Mutating a minibinder against a Burkholderiaceae KOW domain-containing protein

A phenylalanine in a helical stretch of this KOW domain-containing protein was the most distinctive residue of the site, approached by side chains from every strand of a 93-residue minibinder. Around it lay further aromatic rings, a proline-bearing loop and several charged residues. All structures and outcomes described here were computed, not measured.

Target: MQVNTFRTGDKVMVVAKDEFYAYIDGWRGRVGSRDGLPDGYVRVECVDEGIDKQFFVPCDQVALLVGR

Starting binder: SEKERSEEIIETVAEVIEEISEEYSELTVEEVDEETKEEMEEDIREKIEKRLGLPAEVRVMKAPSGGRPQVFALIKVQDGDNTVHSLFPIKLN

Initially, the binder's Glu57, Arg59, Leu74, Lys76 and His85 surrounded that phenylalanine, Phe20, while its Met61, Ala63, Phe72 and Leu87 covered target Pro38. Each round mutated the working design, the best binder so far, and was judged against it.

Round 1 introduced Glu2→Trp/Pro64→Lys/Leu74→Ala/Thr83→Phe, and predicted binding was weaker. Trp2 gave up the packing on target Ile51 and the salt bridge to target Lys53, while Ala74 no longer reached target Tyr41. Lys64 and Phe83 preserved their predecessors' contacts. Lost packing was a plausible cause, although no mutation was isolated.

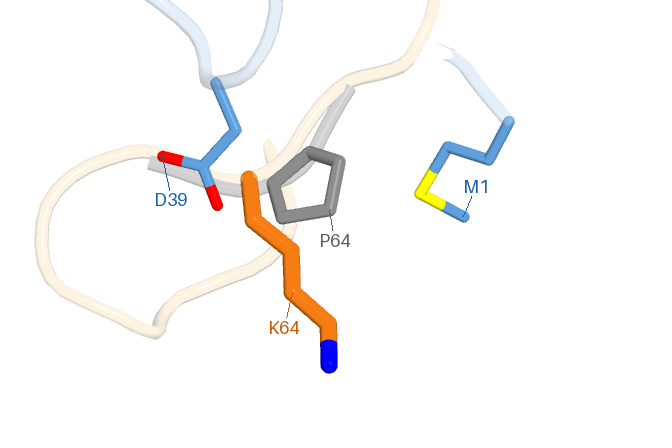
Pro64→Lys beside target Met1 and Asp39, with the old side chain gray, the new one orange and target residues blue. In every panel, a dashed line is a polar contact in that particular model; the text follows the consensus of the predictions, so the two can differ.

Ser65→His/Gly66→Arg, in round 2, weakened predicted binding. His65 kept the hydrogen bond to the target's Leu37 backbone and added packing on its Gly36, but Arg66 only grazed target Asp39. Binder Pro64 gained contact with target Met1, and Met61 left target Pro38. These exchanges offered no clear explanation.

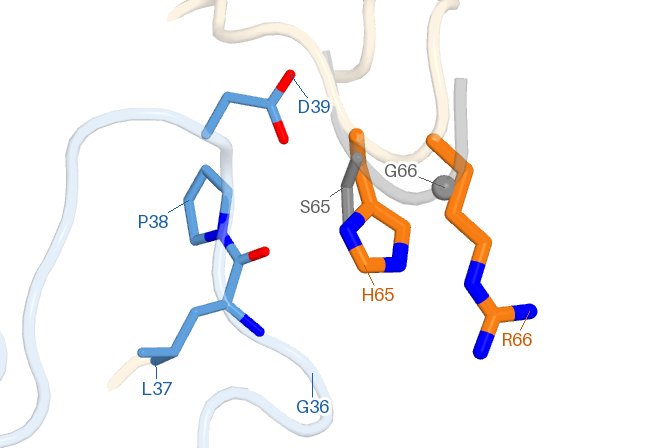
Ser65→His/Gly66→Arg near target Gly36, Leu37, Pro38 and Asp39.

With Leu87→Trp in round 3, predicted binding fell. Leucine had rested on target Pro38 and Phe56; tryptophan kept Phe56 but traded Pro38 for Gly36 and Leu37. The binder also lost Met61's packing and Ser65's hydrogen bond, suggesting that the large ring disturbed the fit of the neighbouring strand.

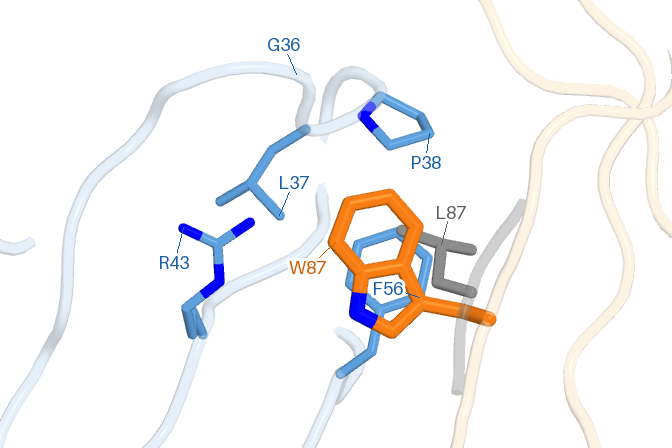
Leu87→Trp among target Gly36, Leu37, Pro38, Arg43 and Phe56.

Round 4 tested Lys76→Val, which made predicted binding far weaker. The second-strand lysine had lain against target Phe20 and Tyr23 while hydrogen bonding to the Phe20 backbone. The variant could not be placed reliably on the target, probably because valine offers neither that reach nor a side-chain hydrogen-bond donor.

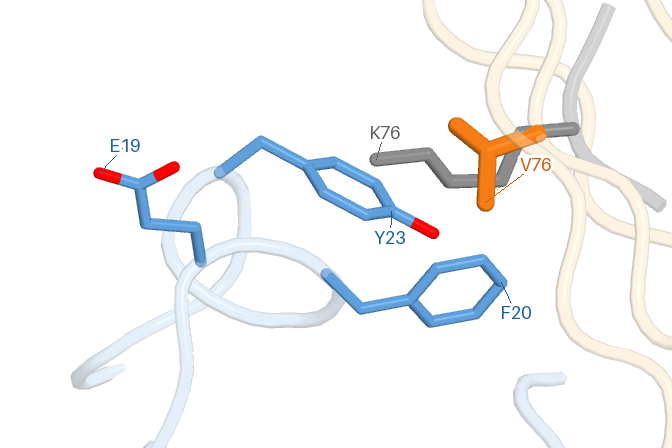
Lys76→Val near target Glu19, Phe20 and Tyr23.

Pro64→Arg/His85→Ala strengthened predicted binding in round 5, and both mutations entered the working design. Arg64 retained the main-chain hydrogen bond with target Asp39. On the third strand, His85 had packed against target Phe20, Phe55 and Phe56 and bonded to the Phe56 backbone, whereas alanine made only light contact. Removing a partly polar ring may have eased crowding among these aromatics, but neither mutation was tested alone.

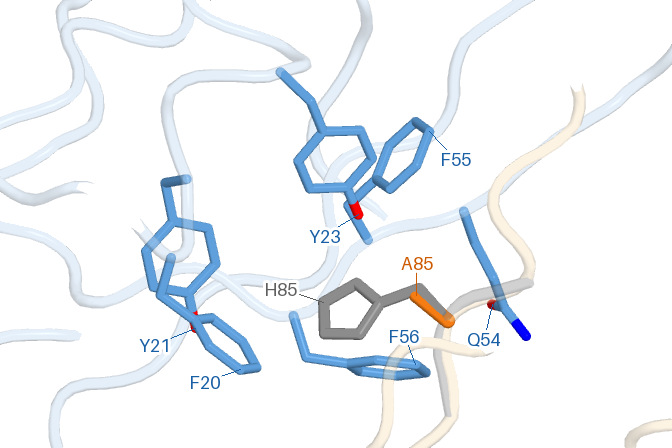
His85→Ala facing target Phe20, Tyr21, Tyr23, Gln54, Phe55 and Phe56.

Round 6 combined Glu2→Arg/Glu57→Asp/Phe72→Tyr/Asn82→Leu and gave weaker predicted binding. Arg2 put a positive charge beside target Lys53, and Leu82 could not reproduce asparagine's hydrogen bond to that lysine. Asp57 and Tyr72 kept their packing, although binder Met61 and Ser65 each lost a contact. A less hospitable setting for Lys53 may have contributed.

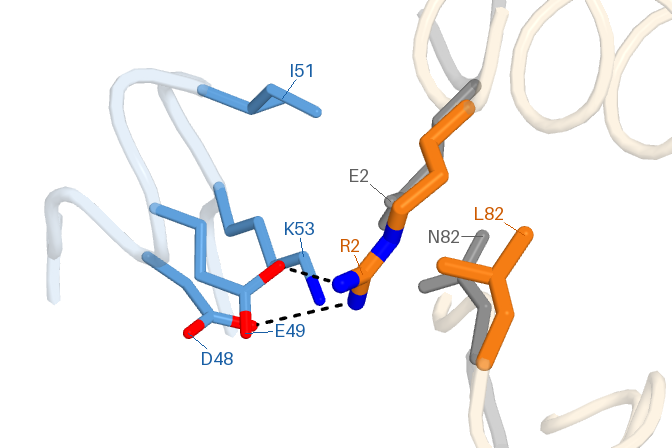
Glu2→Arg/Asn82→Leu around target Asp48, Glu49, Ile51 and Lys53.

Predicted binding dropped sharply in round 7, with Glu2→Lys/Arg59→Met/Phe72→Met/Ser86→Leu. No dependable arrangement of the complex emerged. The mutations removed the charges that had paired with target Lys53 and Asp18, along with a ring covering target Pro38, and any of these losses could have mattered.

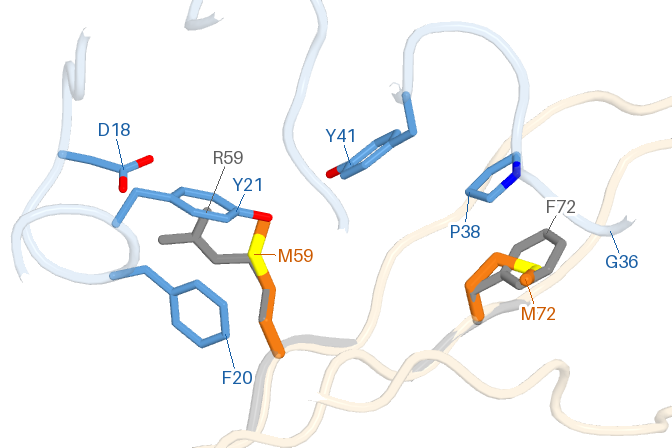
Arg59→Met/Phe72→Met, overlaid on the earlier design's pose, near target Asp18, Phe20, Tyr21, Pro38 and Tyr41.

Ser86→Met, in round 8, left predicted binding about the same and was not retained. Both residues merely brushed target Phe56, so the longer side chain apparently found little to grip. Binder Glu57 lost its packing on target Phe20 without evident cost.

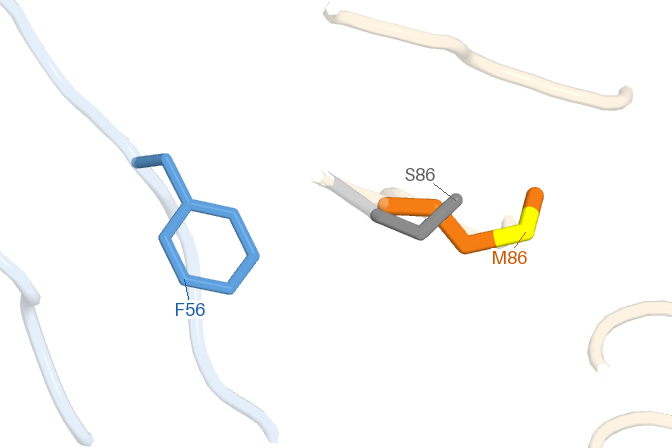
Ser86→Met beside target Phe56.

In round 9, Gly66→Ala/Phe72→Leu/Leu74→Arg/Asn82→Asp produced much weaker predicted binding. Leu74 had by then been nestled against target Phe20, Tyr41 and Phe56, where burying a charge would probably be costly. With several mutations and no trustworthy model of the complex, however, the arginine remained only a suspect.

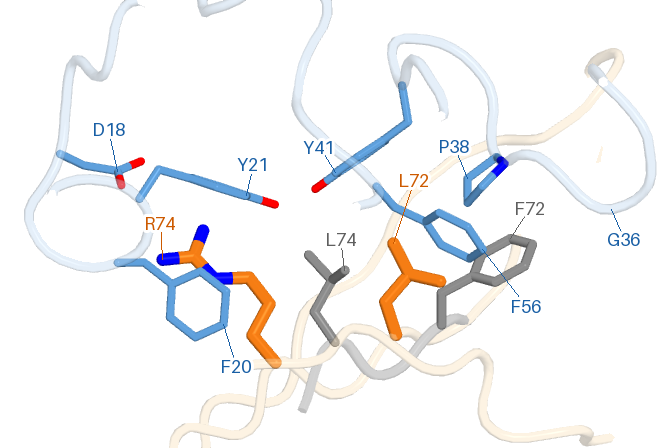
Leu74→Arg/Phe72→Leu near target Asp18, Phe20, Tyr21, Pro38, Tyr41 and Phe56.

Round 10 brought Arg64→Lys/Leu74→Phe, with little change in predicted binding. Phe74 met the same target rings as leucine, consistent with a pocket that accepts either hydrophobic shape. Lys64 kept the bond to target Asp39, as expected of a main-chain interaction. Arg64 and Leu74 stayed in the working design.

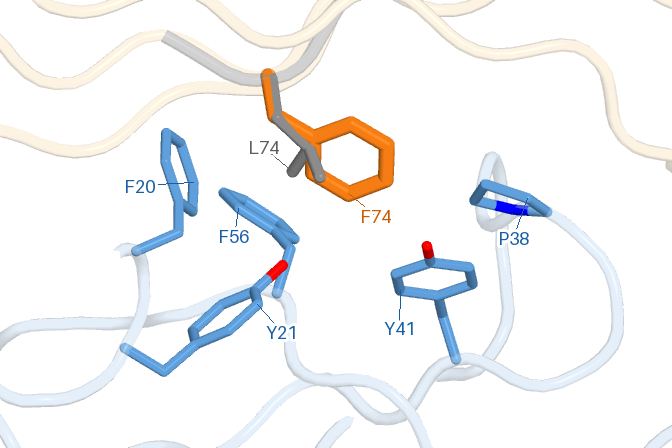
Leu74→Phe among target Phe20, Tyr21, Pro38, Tyr41 and Phe56.

Thr12→Glu/Asp33→Ser/Glu38→Arg/Thr83→Trp made predicted binding stronger in round 11, and the whole set was carried forward. Only Trp83 touched the target steadily, packing on its Tyr23 as threonine had. The others sat away from the interface in the binder's helices and a loop. The contacts did not reveal the source of the gain.

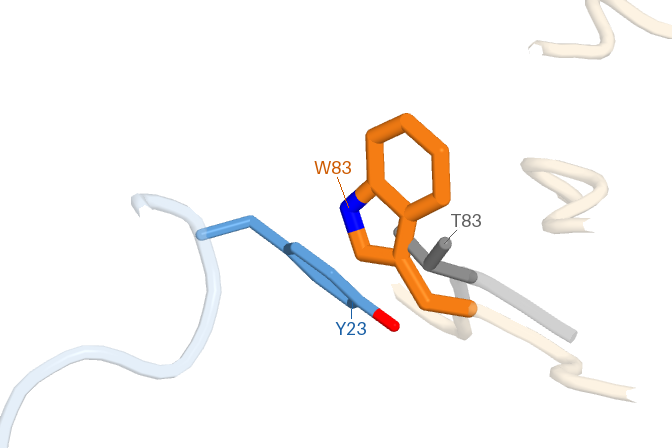
Thr83→Trp against target Tyr23.

Round 12 tried Met61→Val alone; predicted binding strengthened, and valine was adopted. Methionine had spanned target Pro38 and Tyr41, whereas valine touched only Tyr41. Its branched side chain suits a β-strand and has less flexibility to lose on binding, which may have outweighed the shorter reach.

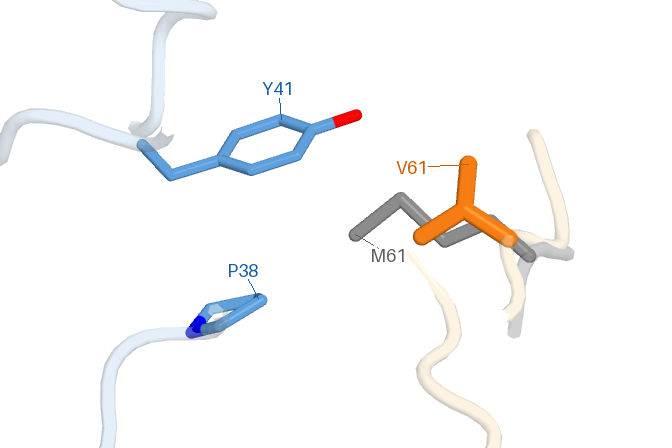
Met61→Val beside target Pro38 and Tyr41.

Weaker predicted binding followed Ala85→Arg in round 13. Alanine had settled against target Phe55. Arginine kept that contact, packed on target Lys53 and hydrogen bonded to the target's Gln54 backbone, but it also brought its positive charge close to Lys53. Repulsion or crowding probably cancelled the added interactions.

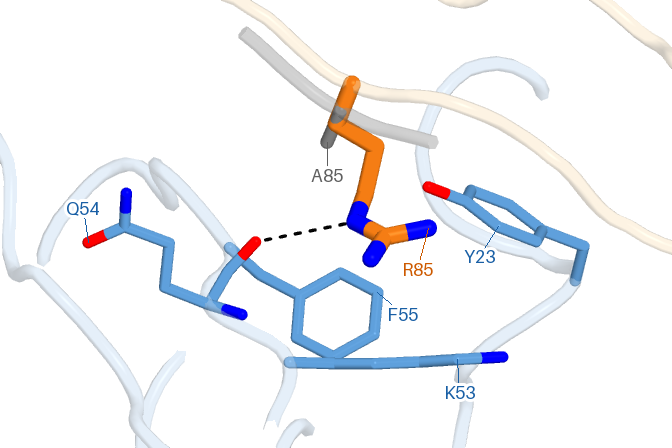
Ala85→Arg near target Tyr23, Lys53, Gln54 and Phe55.

Trp83→Val made no appreciable difference to predicted binding in round 14, so tryptophan remained. Valine still packed on target Tyr23. A large ring thus seemed unnecessary here, a further reason not to credit round 11 to tryptophan's size.

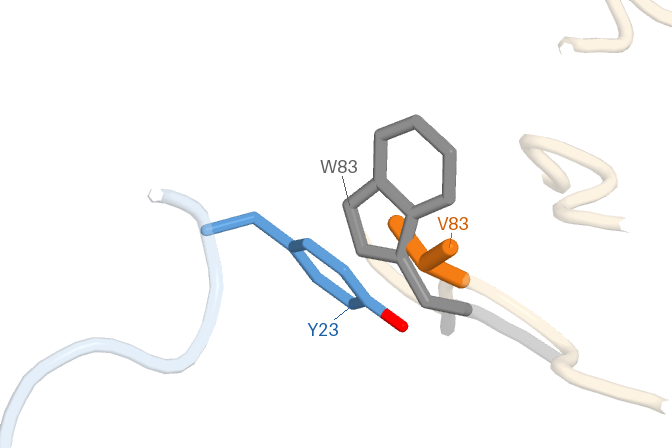
Trp83→Val against target Tyr23.

At the same position, round 15 tested Trp83→Glu, and predicted binding weakened. Glutamate stayed on target Tyr23 and formed a salt bridge with target Lys53, but it approached the target's negatively charged Asp48. Binder Glu2 and Asn82 also lost their bonds to Lys53. The new ion pair therefore appeared to displace existing interactions while adding repulsion.

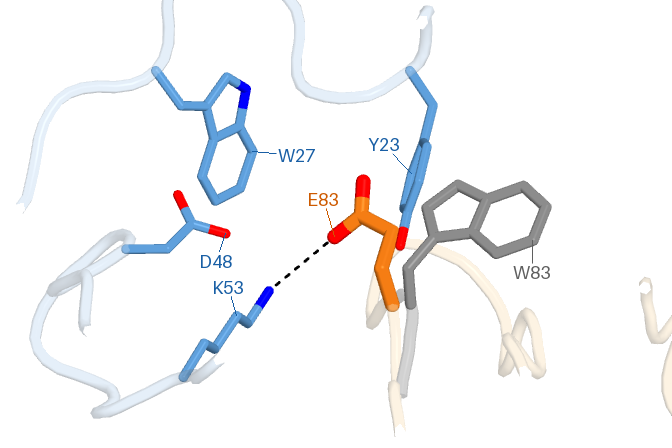
Trp83→Glu among target Tyr23, Trp27, Asp48 and Lys53.

Round 16, Arg59→Ile/Val61→Met/Phe72→Trp/Lys76→Leu, left predicted binding far weaker. The binder's position on the target became uncertain. Hydrophobic residues could replace neither Arg59's salt bridge to target Asp18 nor Lys76's hydrogen bond to target Phe20. The latter loss echoed round 4, although the bulkier Trp72 and the restored methionine may also have contributed.

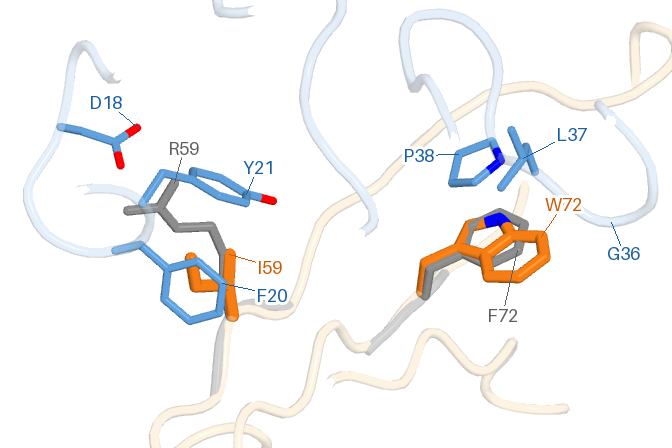
Phe72→Trp/Arg59→Ile, overlaid on the earlier design's pose, near target Asp18, Phe20, Tyr21, Leu37 and Pro38.

With Asn82→Gln in round 17, predicted binding was essentially unchanged, and asparagine was kept. The longer amide still hydrogen bonded to target Lys53, whose flexible side chain could presumably accommodate either length.

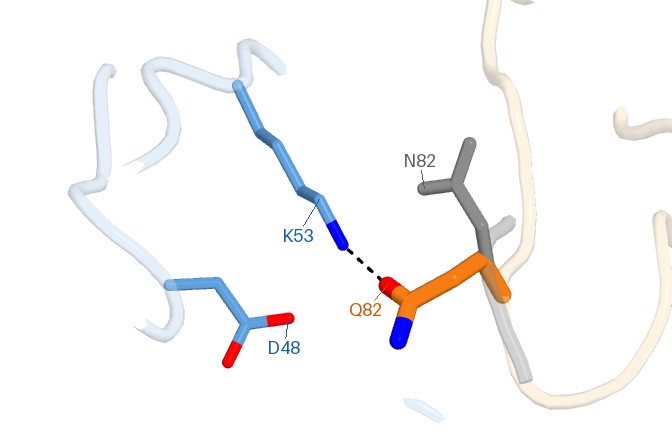
Asn82→Gln near target Asp48 and Lys53.

Glu2→Leu, in round 18, held predicted binding about level and was not adopted. On the first helix, leucine maintained the packing on target Ile51 but could form no salt bridge with target Lys53. That ion pair was apparently dispensable, or better hydrophobic packing compensated for it.

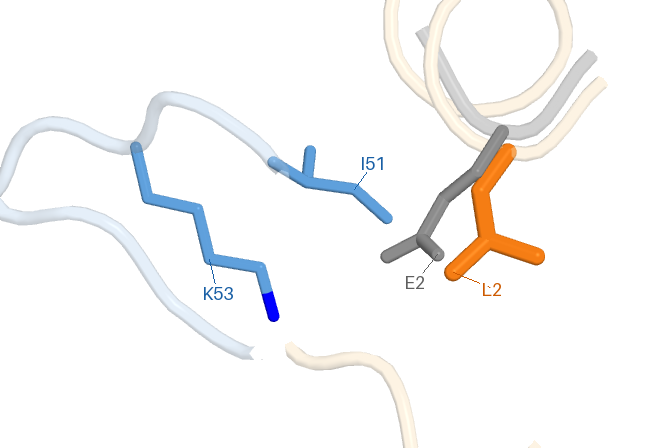
Glu2→Leu beside target Ile51 and Lys53.

The best design was therefore the one reached in round 12, carrying Thr12→Glu/Asp33→Ser/Glu38→Arg/Met61→Val/Pro64→Arg/Thr83→Trp/His85→Ala. Its interface was modelled with confidence, and its predicted binding was far stronger than that of the starting binder.

Final binder: SEKERSEEIIEEVAEVIEEISEEYSELTVEEVSEETKREMEEDIREKIEKRLGLPAEVRVVKARSGGRPQVFALIKVQDGDNWVASLFPIKLN

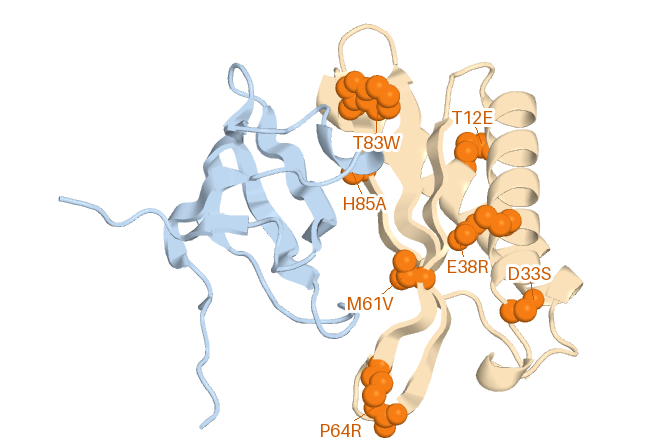
The final complex, with the target pale blue, the binder pale orange and side chains that differ from the start as orange spheres.

Overall, the predictions favoured a binder sheet fitted closely over the target's Phe20, Tyr23, Pro38, Tyr41 and Phe56. The clearest requirement was binder Lys76, long enough to lie along the rings and bond to the Phe20 backbone. Binder Arg59, paired with target Asp18, and Phe72, on target Pro38, also seemed worth keeping, although neither was mutated alone. The preferred packing residues on the binder were valine at 61, leucine or phenylalanine at 74, alanine at 85 and leucine at 87, with an uncharged residue, large or small, at 83. Hydrogen bonds from binder positions 64 and 65 held the target loop, and either amide at 82 suited target Lys53.

The predictions disfavoured shortening Lys76 to a hydrophobic residue, placing tryptophan at binder position 87, and bringing positive charge near target Lys53 or negative charge near target Asp48. On this surface, a compact and chemically compatible side chain often fared better than one that touched more of the target.